# Side chains at a minibinder's interface with ferredoxin:thioredoxin reductase

The starting design was a helical minibinder of 69 residues, modeled with its second helix lying against bacterial ferredoxin:thioredoxin reductase.

Target sequence: MTPEQLLDCLAKSAATKGYYLHADREHCLGTAESLLANKERYGYMCCPCRLACADKQQDSDIICPCVYRDDDIAEYGACFCSFYVSGEHKDDPDFFPDVEERRDPSRGL

Starting design: SEELIEQINLIVLKIVKEHAKAKLPIMVALQFYFPEGTEETMNRFMYLIAKFGTKEQMERVDELIRRLQ

Predicted complex (target, then binder):
């Protein structure tokens, strides 16, 4: 699967929830490449903006799309990696809000 | 070594908080460095830390990486 094929799949899935991929194509391709690299390395598409602990059950909350996506988009307009955005920001390639970590610090490493 | 990785991650989080657009490339570089541990991947990671962090942050990360080895 190529990064471009993954982006097409994720864009279609995100659209069912009213979300969009970020307008910066290079950022999206970098995100997709990183997800594929994590899938190859760990066997699951761990969020590339977090450190995987190499245990799928412990990382289950940060498998992309992560359990925090809905709340982060509602609060900030974007997910933690700024990969998914709300419709308000779908055409803004410079939209990179400071999305705070919502994950319980006891999880992961 | 988990403690050292956690200390590096905390410094990185401070850097990316000031540079939200750089969060993905920095975190990806960090992730690639640890699994592969090559000179090339470490140099890429340290390049980004030097570019976006303070001299003090860069020196602390460099020291922590040397202790991991």
């Amino acid at each position: 699967m190529t990064p471009e094929q993954l982006l097409d799949c994720l864009a279609k899935s995100a659209a069912t929830k009213g979300y969009y991929l970020h307008a910066d194509r290079e950022h999206c391709l970098g995100t997709a490449e990183s997800l594929l690299a994590n899938k190859e390395r760990y066997g699951y598409m761990c969020c590339p903006c977090r450190l995987a602990c190499a245990d799928k059950q412990q990382d289950s909350d940060i498998i992309c799309p992560c359990v925090y996506r809905d709340d982060d988009i509602a609060e900030y307009g974007a997910c933690f990696c700024s990969f998914y955005v709300s419709g308000e920001h779908k055409d803004d390639p410079d939209f990179f809000p400071d999305v705070e970590e919502r994950r319980d610090p006891s999880r992961g490493l | 070594s988990e403690e050292l990785i956690e200390q590096i991650n905390l410094i990185v989080l401070k850097i990316v908080k000031e540079h939200a657009k750089a969060k993905l490339p920095i975190m990806v570089a960090l992730q690639f460095y640890f699994p592969e541990g090559t000179e090339e991947t470490m140099n890429r990671f340290m390049y980004l830390i030097a570019k976006f962090g303070t001299k003090e942050q860069m020196e602390r990360v460099d020291e922590l990486i040397r202790r991991l080895q």

Near the start of that helix, binder Ala20 and Lys21 rested on target Phe96. Binder Lys23, Leu24, Met27 and Leu30 followed the target loop from Pro48 to Leu51, and binder Gln31, Phe32 and Pro35 gathered around target Arg41. From the first helix, Lys17 formed salt bridges with target Asp98 and Glu100.

All structures and binding outcomes here were computed, and none was measured. Each step edited the parent, meaning the best binder up to that point, and was compared with it.

## The second helix and its neighbors

Applied to the parent, Leu24Tyr with Phe32Leu was predicted to disfavor binding heavily. Binder Leu24 had nestled among target His27, Thr31, Pro48 and Cys49, while binder Phe32 had lain against target Ala37 and Arg41. The variant had no reliable placement. Tyrosine may have crowded the leucine's site, but the edits were not separated.

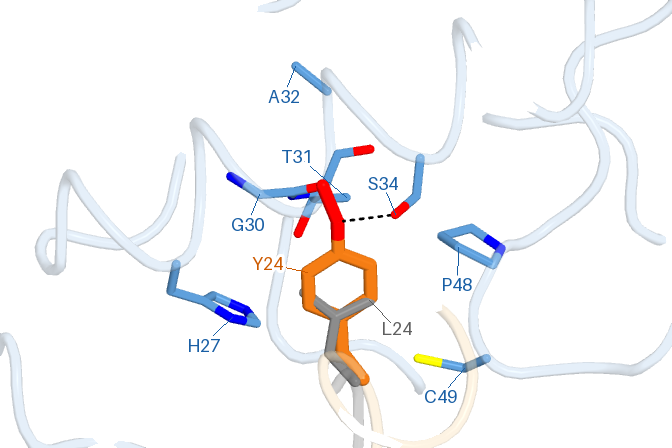
Leu24Tyr near target His27, Thr31, Pro48 and Cys49, with the old side chain gray, the new one orange and target residues blue. The close-ups each come from a single predicted structure, whose polar contacts are dashed; only those that persist from model to model count as bonds in the text.

The short version for Lys17Arg with Gln31Leu: likely much worse binding. The model could not settle on a pose. Arginine kept the charge that had paired with target Asp98 and Glu100, and binder Gln31 had bonded to target Arg41 through its backbone, which leucine shares, so the old contacts did not explain the loss.

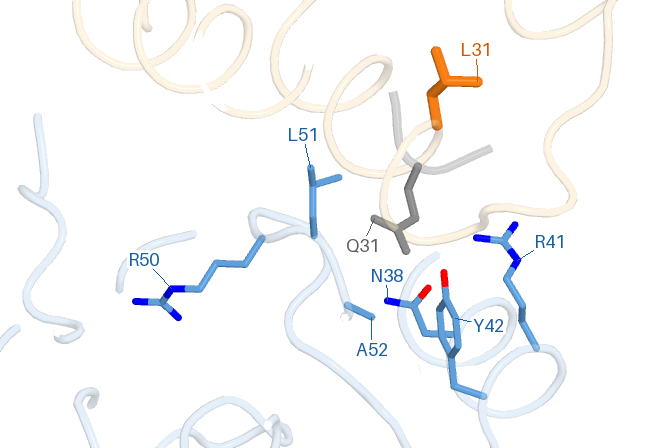
Gln31Leu laid onto the parent's pose, near target Asn38, Arg41 and Arg50.

Predicted binding after Lys23Tyr with Pro35Met was far weaker. Binder Lys23 had touched target Cys49 and Phe80 and hydrogen-bonded to the backbone of target Phe80 and Val99, while binder Pro35 had met target Arg41. A rigid tyrosine ring might not reproduce the lysine's bonds, though no dependable pose emerged to show this.

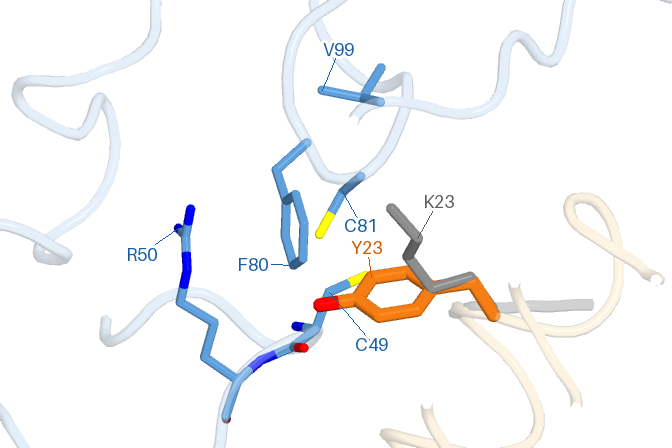
Lys23Tyr laid onto the parent's pose, near target Cys49, Phe80 and Val99.

Applied together, Val28Tyr and Gln31Trp strongly disfavored modeled binding. Binder Val28 had only grazed target Ser34 and Pro48, a helical turn from binder Gln31. Two bulky rings on this face may have kept the helix from seating, but the variant's position was uncertain.

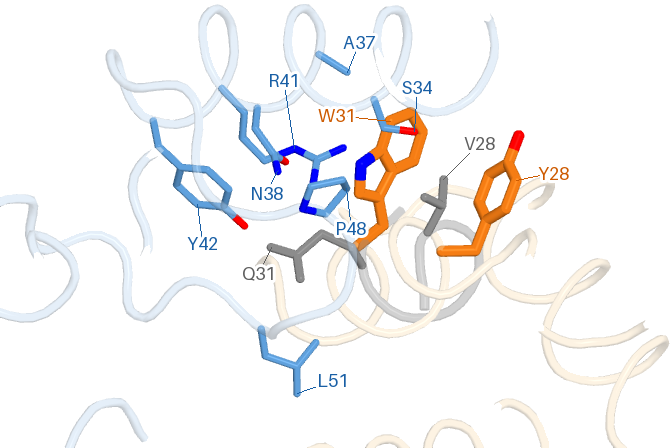
Val28Tyr and Gln31Trp laid onto the parent's pose, near target Ser34, Asn38, Arg41 and Pro48.

For Ile5Met with Lys21Met, the forecast was much worse binding. Binder Ile5 had lacked a steady partner, and binder Lys21 had leaned on target Phe96. With no trustworthy pose for the variant, the cause remained unclear.

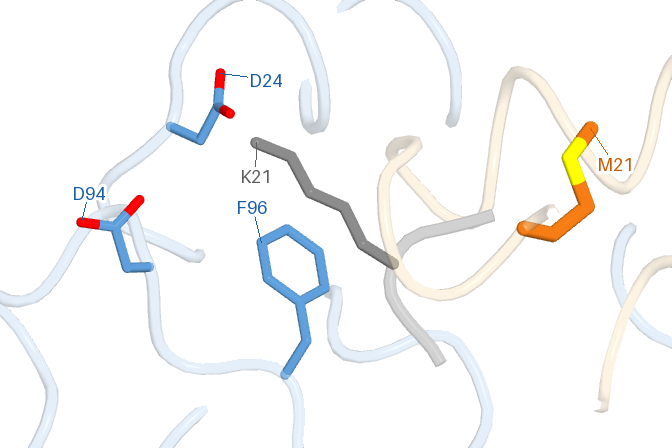
Lys21Met laid onto the parent's pose, near target Asp24, Asp94 and Phe96.

Binding after Lys21Ile with Leu24Asn was computed to be far weaker, and again the binder could not be placed with confidence. A short, polar asparagine would probably replace leucine poorly against target Pro48 and Cys49, although the isoleucine near target Phe96 could also have mattered.

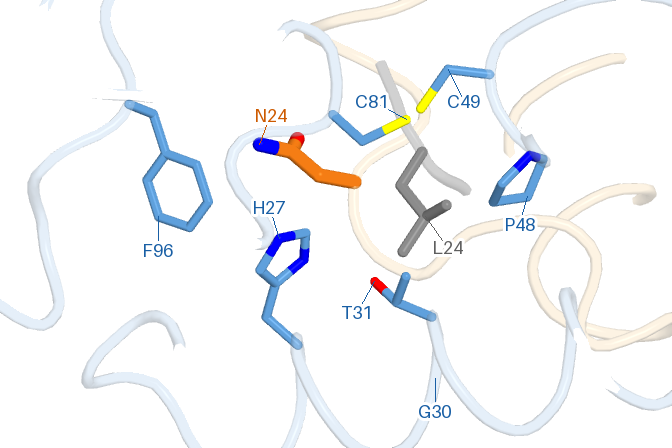
Leu24Asn near target His27, Thr31, Pro48 and Cys49.

Applied alone, Leu24Phe sharply disfavored predicted binding. Although the side chain stayed hydrophobic, no reliable pose remained. Read with the tyrosine and asparagine variants, this suggested that the site between target His27 and Pro48 needed leucine's size and shape. The starting design was still the parent.

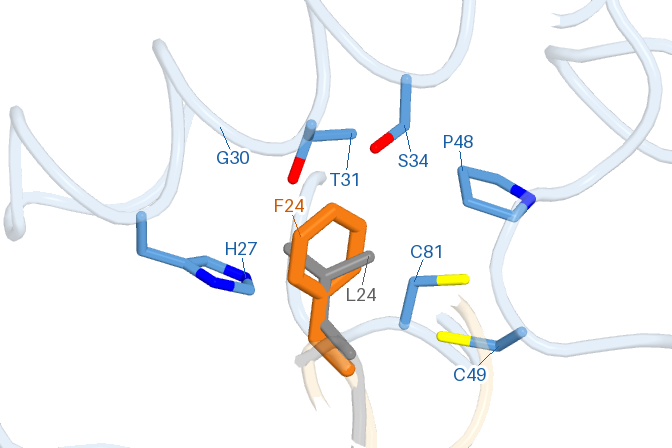
Leu24Phe near target His27, Gly30, Thr31 and Pro48.

The short version for Ala20Pro: likely better binding. Alanine had touched target Phe96, whereas proline also reached target Pro97 and Asp98. Further along, binder Gln31 gained hydrogen bonds to the backbone of target Cys47 and Pro48. Proline is often well tolerated at the start of a helix, and its ring probably fitted this loop more fully. The edit was carried forward.

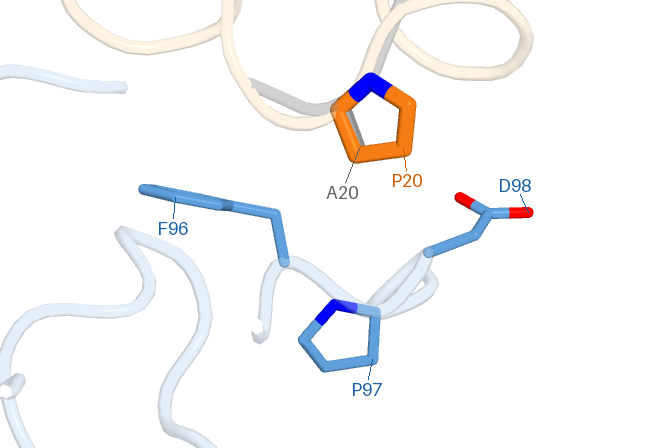
Ala20Pro beside target Phe96, Pro97 and Asp98.

## The first helix and the target's tail

Expected binding after Glu2Lys with Glu6Leu was far stronger. Binder Glu2 had merely brushed target Leu109, but lysine lay against it and hydrogen-bonded to its backbone. Binder Glu6 had met only that residue, while leucine also covered target Pro105 and Ser106. Binder Leu10 and Leu13 gained contact with target Pro105 and Glu101, respectively. A less acidic, more hydrophobic face seemed to suit this tail, though neither edit was tested alone. Both joined the parent.

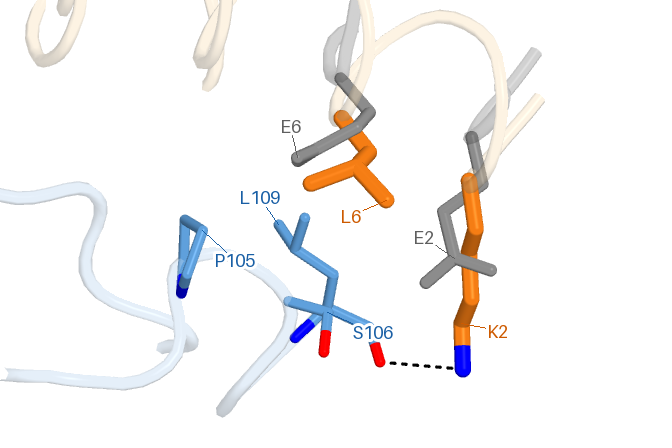
Glu2Lys and Glu6Leu beside target Pro105, Ser106 and Leu109.

Applied to this new parent, Leu13Gly was predicted to disfavor binding. Contact with target Glu101 disappeared, and binder Leu6 and Leu10 lost target Ser106 and Pro105, respectively. Glycine removed a side chain and may also have loosened the helix. Leu13 stayed.

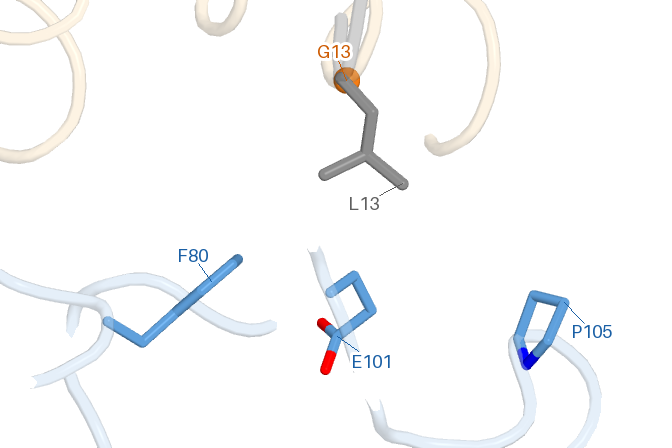
Leu13Gly near target Phe80, Glu101 and Pro105.

In brief, Leu6Gly with Leu30Phe likely meant worse binding. Binder Gly6 only skimmed target Leu109, giving up target Pro105 and Ser106, while binder Phe30 touched target Leu51 as leucine had. The glycine was thus the more plausible cause, though this step did not isolate it. Neither edit was kept.

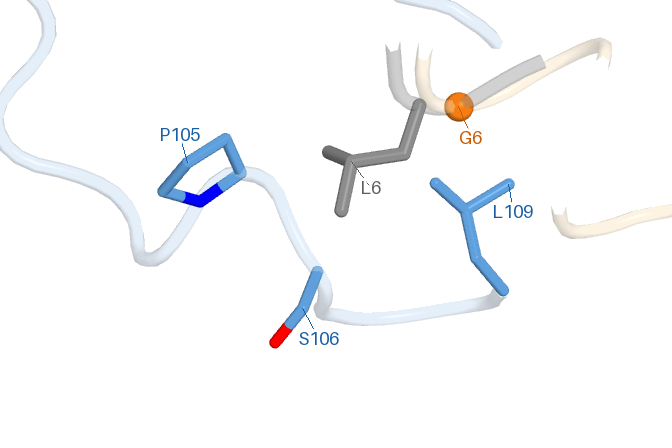
Leu6Gly near target Pro105, Ser106 and Leu109.

## Polar contacts along the interface

Modeled binding after Val28Gln was about the same. Where valine had made little contact, glutamine hydrogen-bonded to target Ser34 and, backbone to backbone, to target Pro48. However, binder Pro20 lost target Asp98 and binder Leu24 lost target Gly30. These losses, or the cost of taking an amide out of water, may have offset the gains. The parent was unchanged.

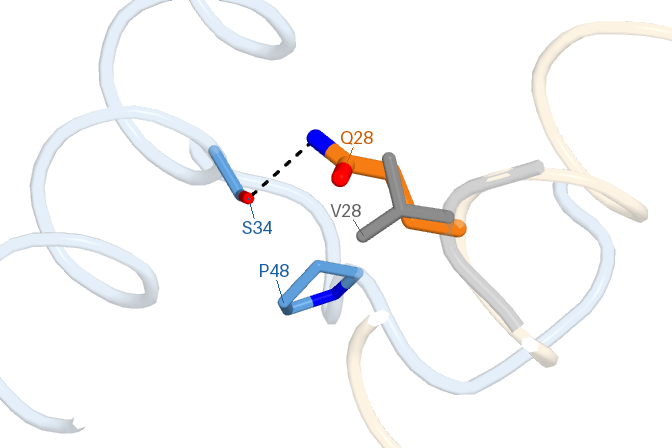
Val28Gln beside target Ser34 and Pro48.

Applied to the parent, Phe32Asn with Pro35Tyr favored predicted binding. Binder Asn32 hydrogen-bonded to target Arg41, on which phenylalanine had simply rested. Binder Pro35 had by now hardly reached that arginine, whereas tyrosine lay against both it and target Tyr42. Binder Glu36 also gained a salt bridge to the arginine. An amide, a ring and a carboxylate plausibly complemented its flat, charged end, and the edits were carried forward as a pair.

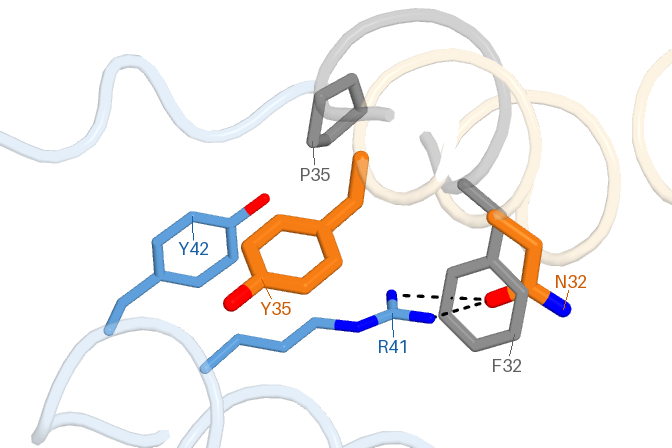
Phe32Asn and Pro35Tyr beside target Arg41 and Tyr42.

The short version for Lys17Asn: likely little change. The salt bridges to target Asp98 and Glu100 gave way to simple contact with Asp98, while binder Lys21 gained a salt bridge to target Asp94. That pairing may have compensated, or the original bridges may have contributed little. The parent kept Lys17.

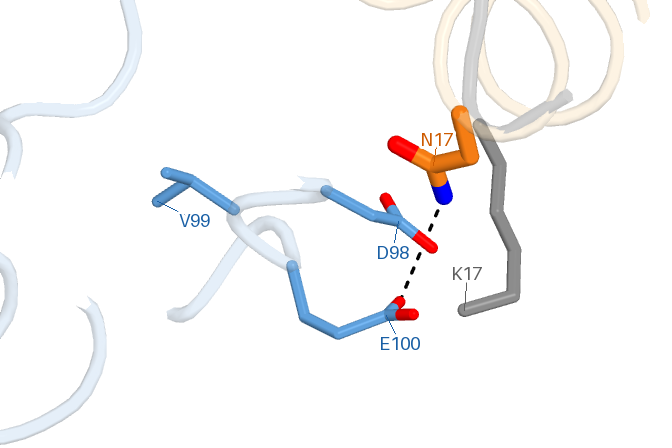
Lys17Asn near target Asp98, Val99 and Glu100.

## The target loop from Cys47 to Ala52

Binding after Gln31Trp was predicted to be weaker. Glutamine had hydrogen-bonded to target Asn38 and the backbone of target Cys47 and Arg50. Tryptophan spread over target Tyr42, Arg50, Leu51 and Ala52 and bonded to the backbone of target Pro48 and Arg50, but gave up the Asn38 and Cys47 bonds. Binder Lys23 also lost its bond to target Val99, and binder Leu6 lost target Pro105, suggesting that the ring had shifted the binder. Gln31 stayed.

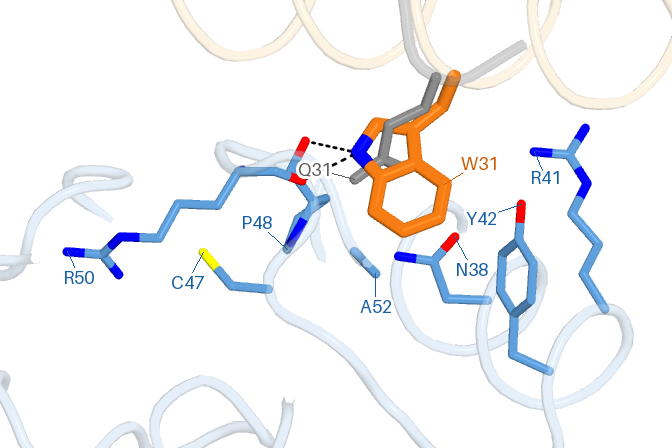
Gln31Trp among target Asn38, Tyr42, Cys47, Pro48 and Arg50.

Applied to the parent, Val28Ile with Gln31Asn was roughly neutral for computed binding. Isoleucine met target Ser34 more fully than valine had. Asparagine traded glutamine's bonds to target Asn38 and Cys47 for one to the backbone of target Ala52, kept the bond to target Arg50 and touched target Leu51. A shorter amide apparently could serve this loop too, at least alongside the isoleucine. The pair was not adopted.

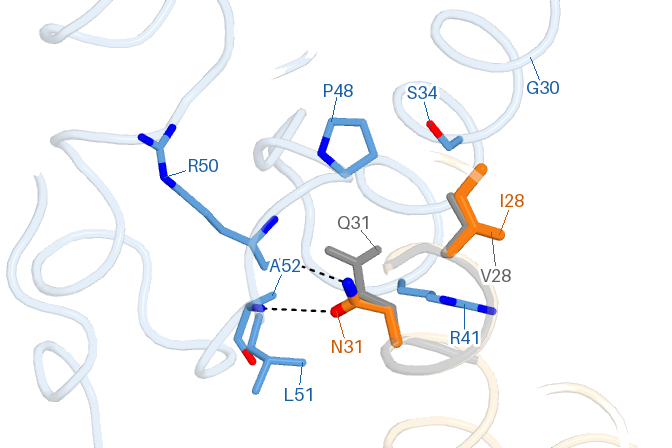
Val28Ile and Gln31Asn near target Ser34, Arg50, Leu51 and Ala52.

For Met27Ile, the forecast was about the same binding. Isoleucine lay against target Cys49 and Arg50 as methionine had, although binder Ile5 lost target Leu109 and binder Leu24 lost target Gly30. Either hydrophobic side chain seemed adequate, and Met27 remained.

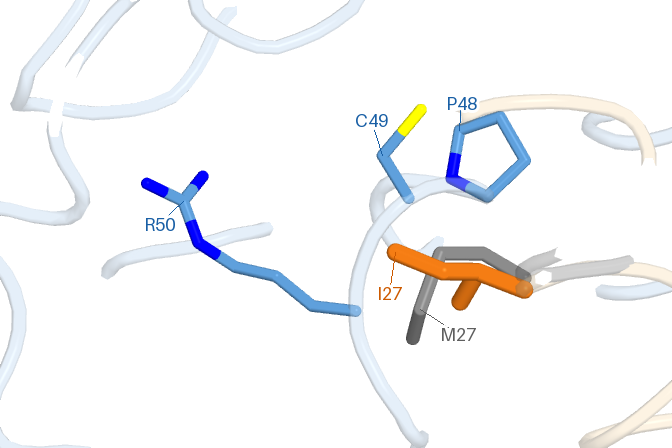
Met27Ile beside target Pro48, Cys49 and Arg50.

## The whole interface

The best design carried Glu2Lys, Glu6Leu, Ala20Pro, Phe32Asn and Pro35Tyr. Its interface was modeled with confidence, and its predicted binding was far better than that of the starting design.

Final design: SKELILQINLIVLKIVKEHPKAKLPIMVALQNYFYEGTEETMNRFMYLIAKFGTKEQMERVDELIRRLQ

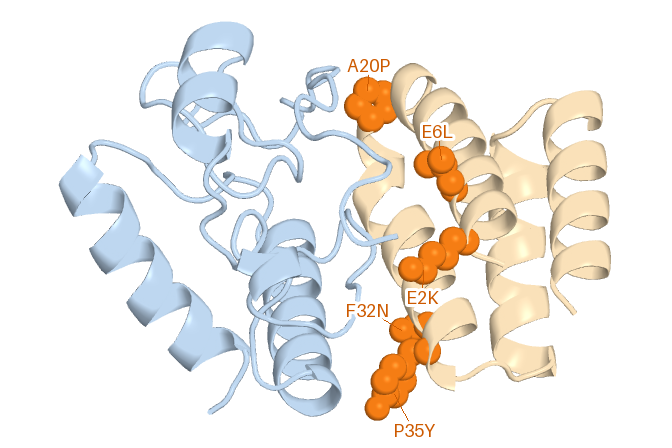
The final complex, with the target pale blue, the binder pale orange and side chains that differ from the start as orange spheres.

The predictions favored a binder that engaged the target with both its first and second helices. On the first, they favored Lys2 together with Leu6 along the target's tail, supported by Leu13. On the second, they favored Pro20 against target Phe96 to Asp98, leucine at position 24, and an amide at position 31 to bond with the target's loop backbone. Binder Asn32 and Tyr35 were favored as a pair around target Arg41. Binder Lys21 and Lys23 remained in contact, but had been changed only alongside other edits.

There was latitude at binder positions 17 (lysine or asparagine), 27 (methionine or isoleucine) and 28 (valine, glutamine or, with Asn31, isoleucine). The predictions argued against aromatic rings at position 24, tryptophan at position 31 and glycine on the contact face of the first helix.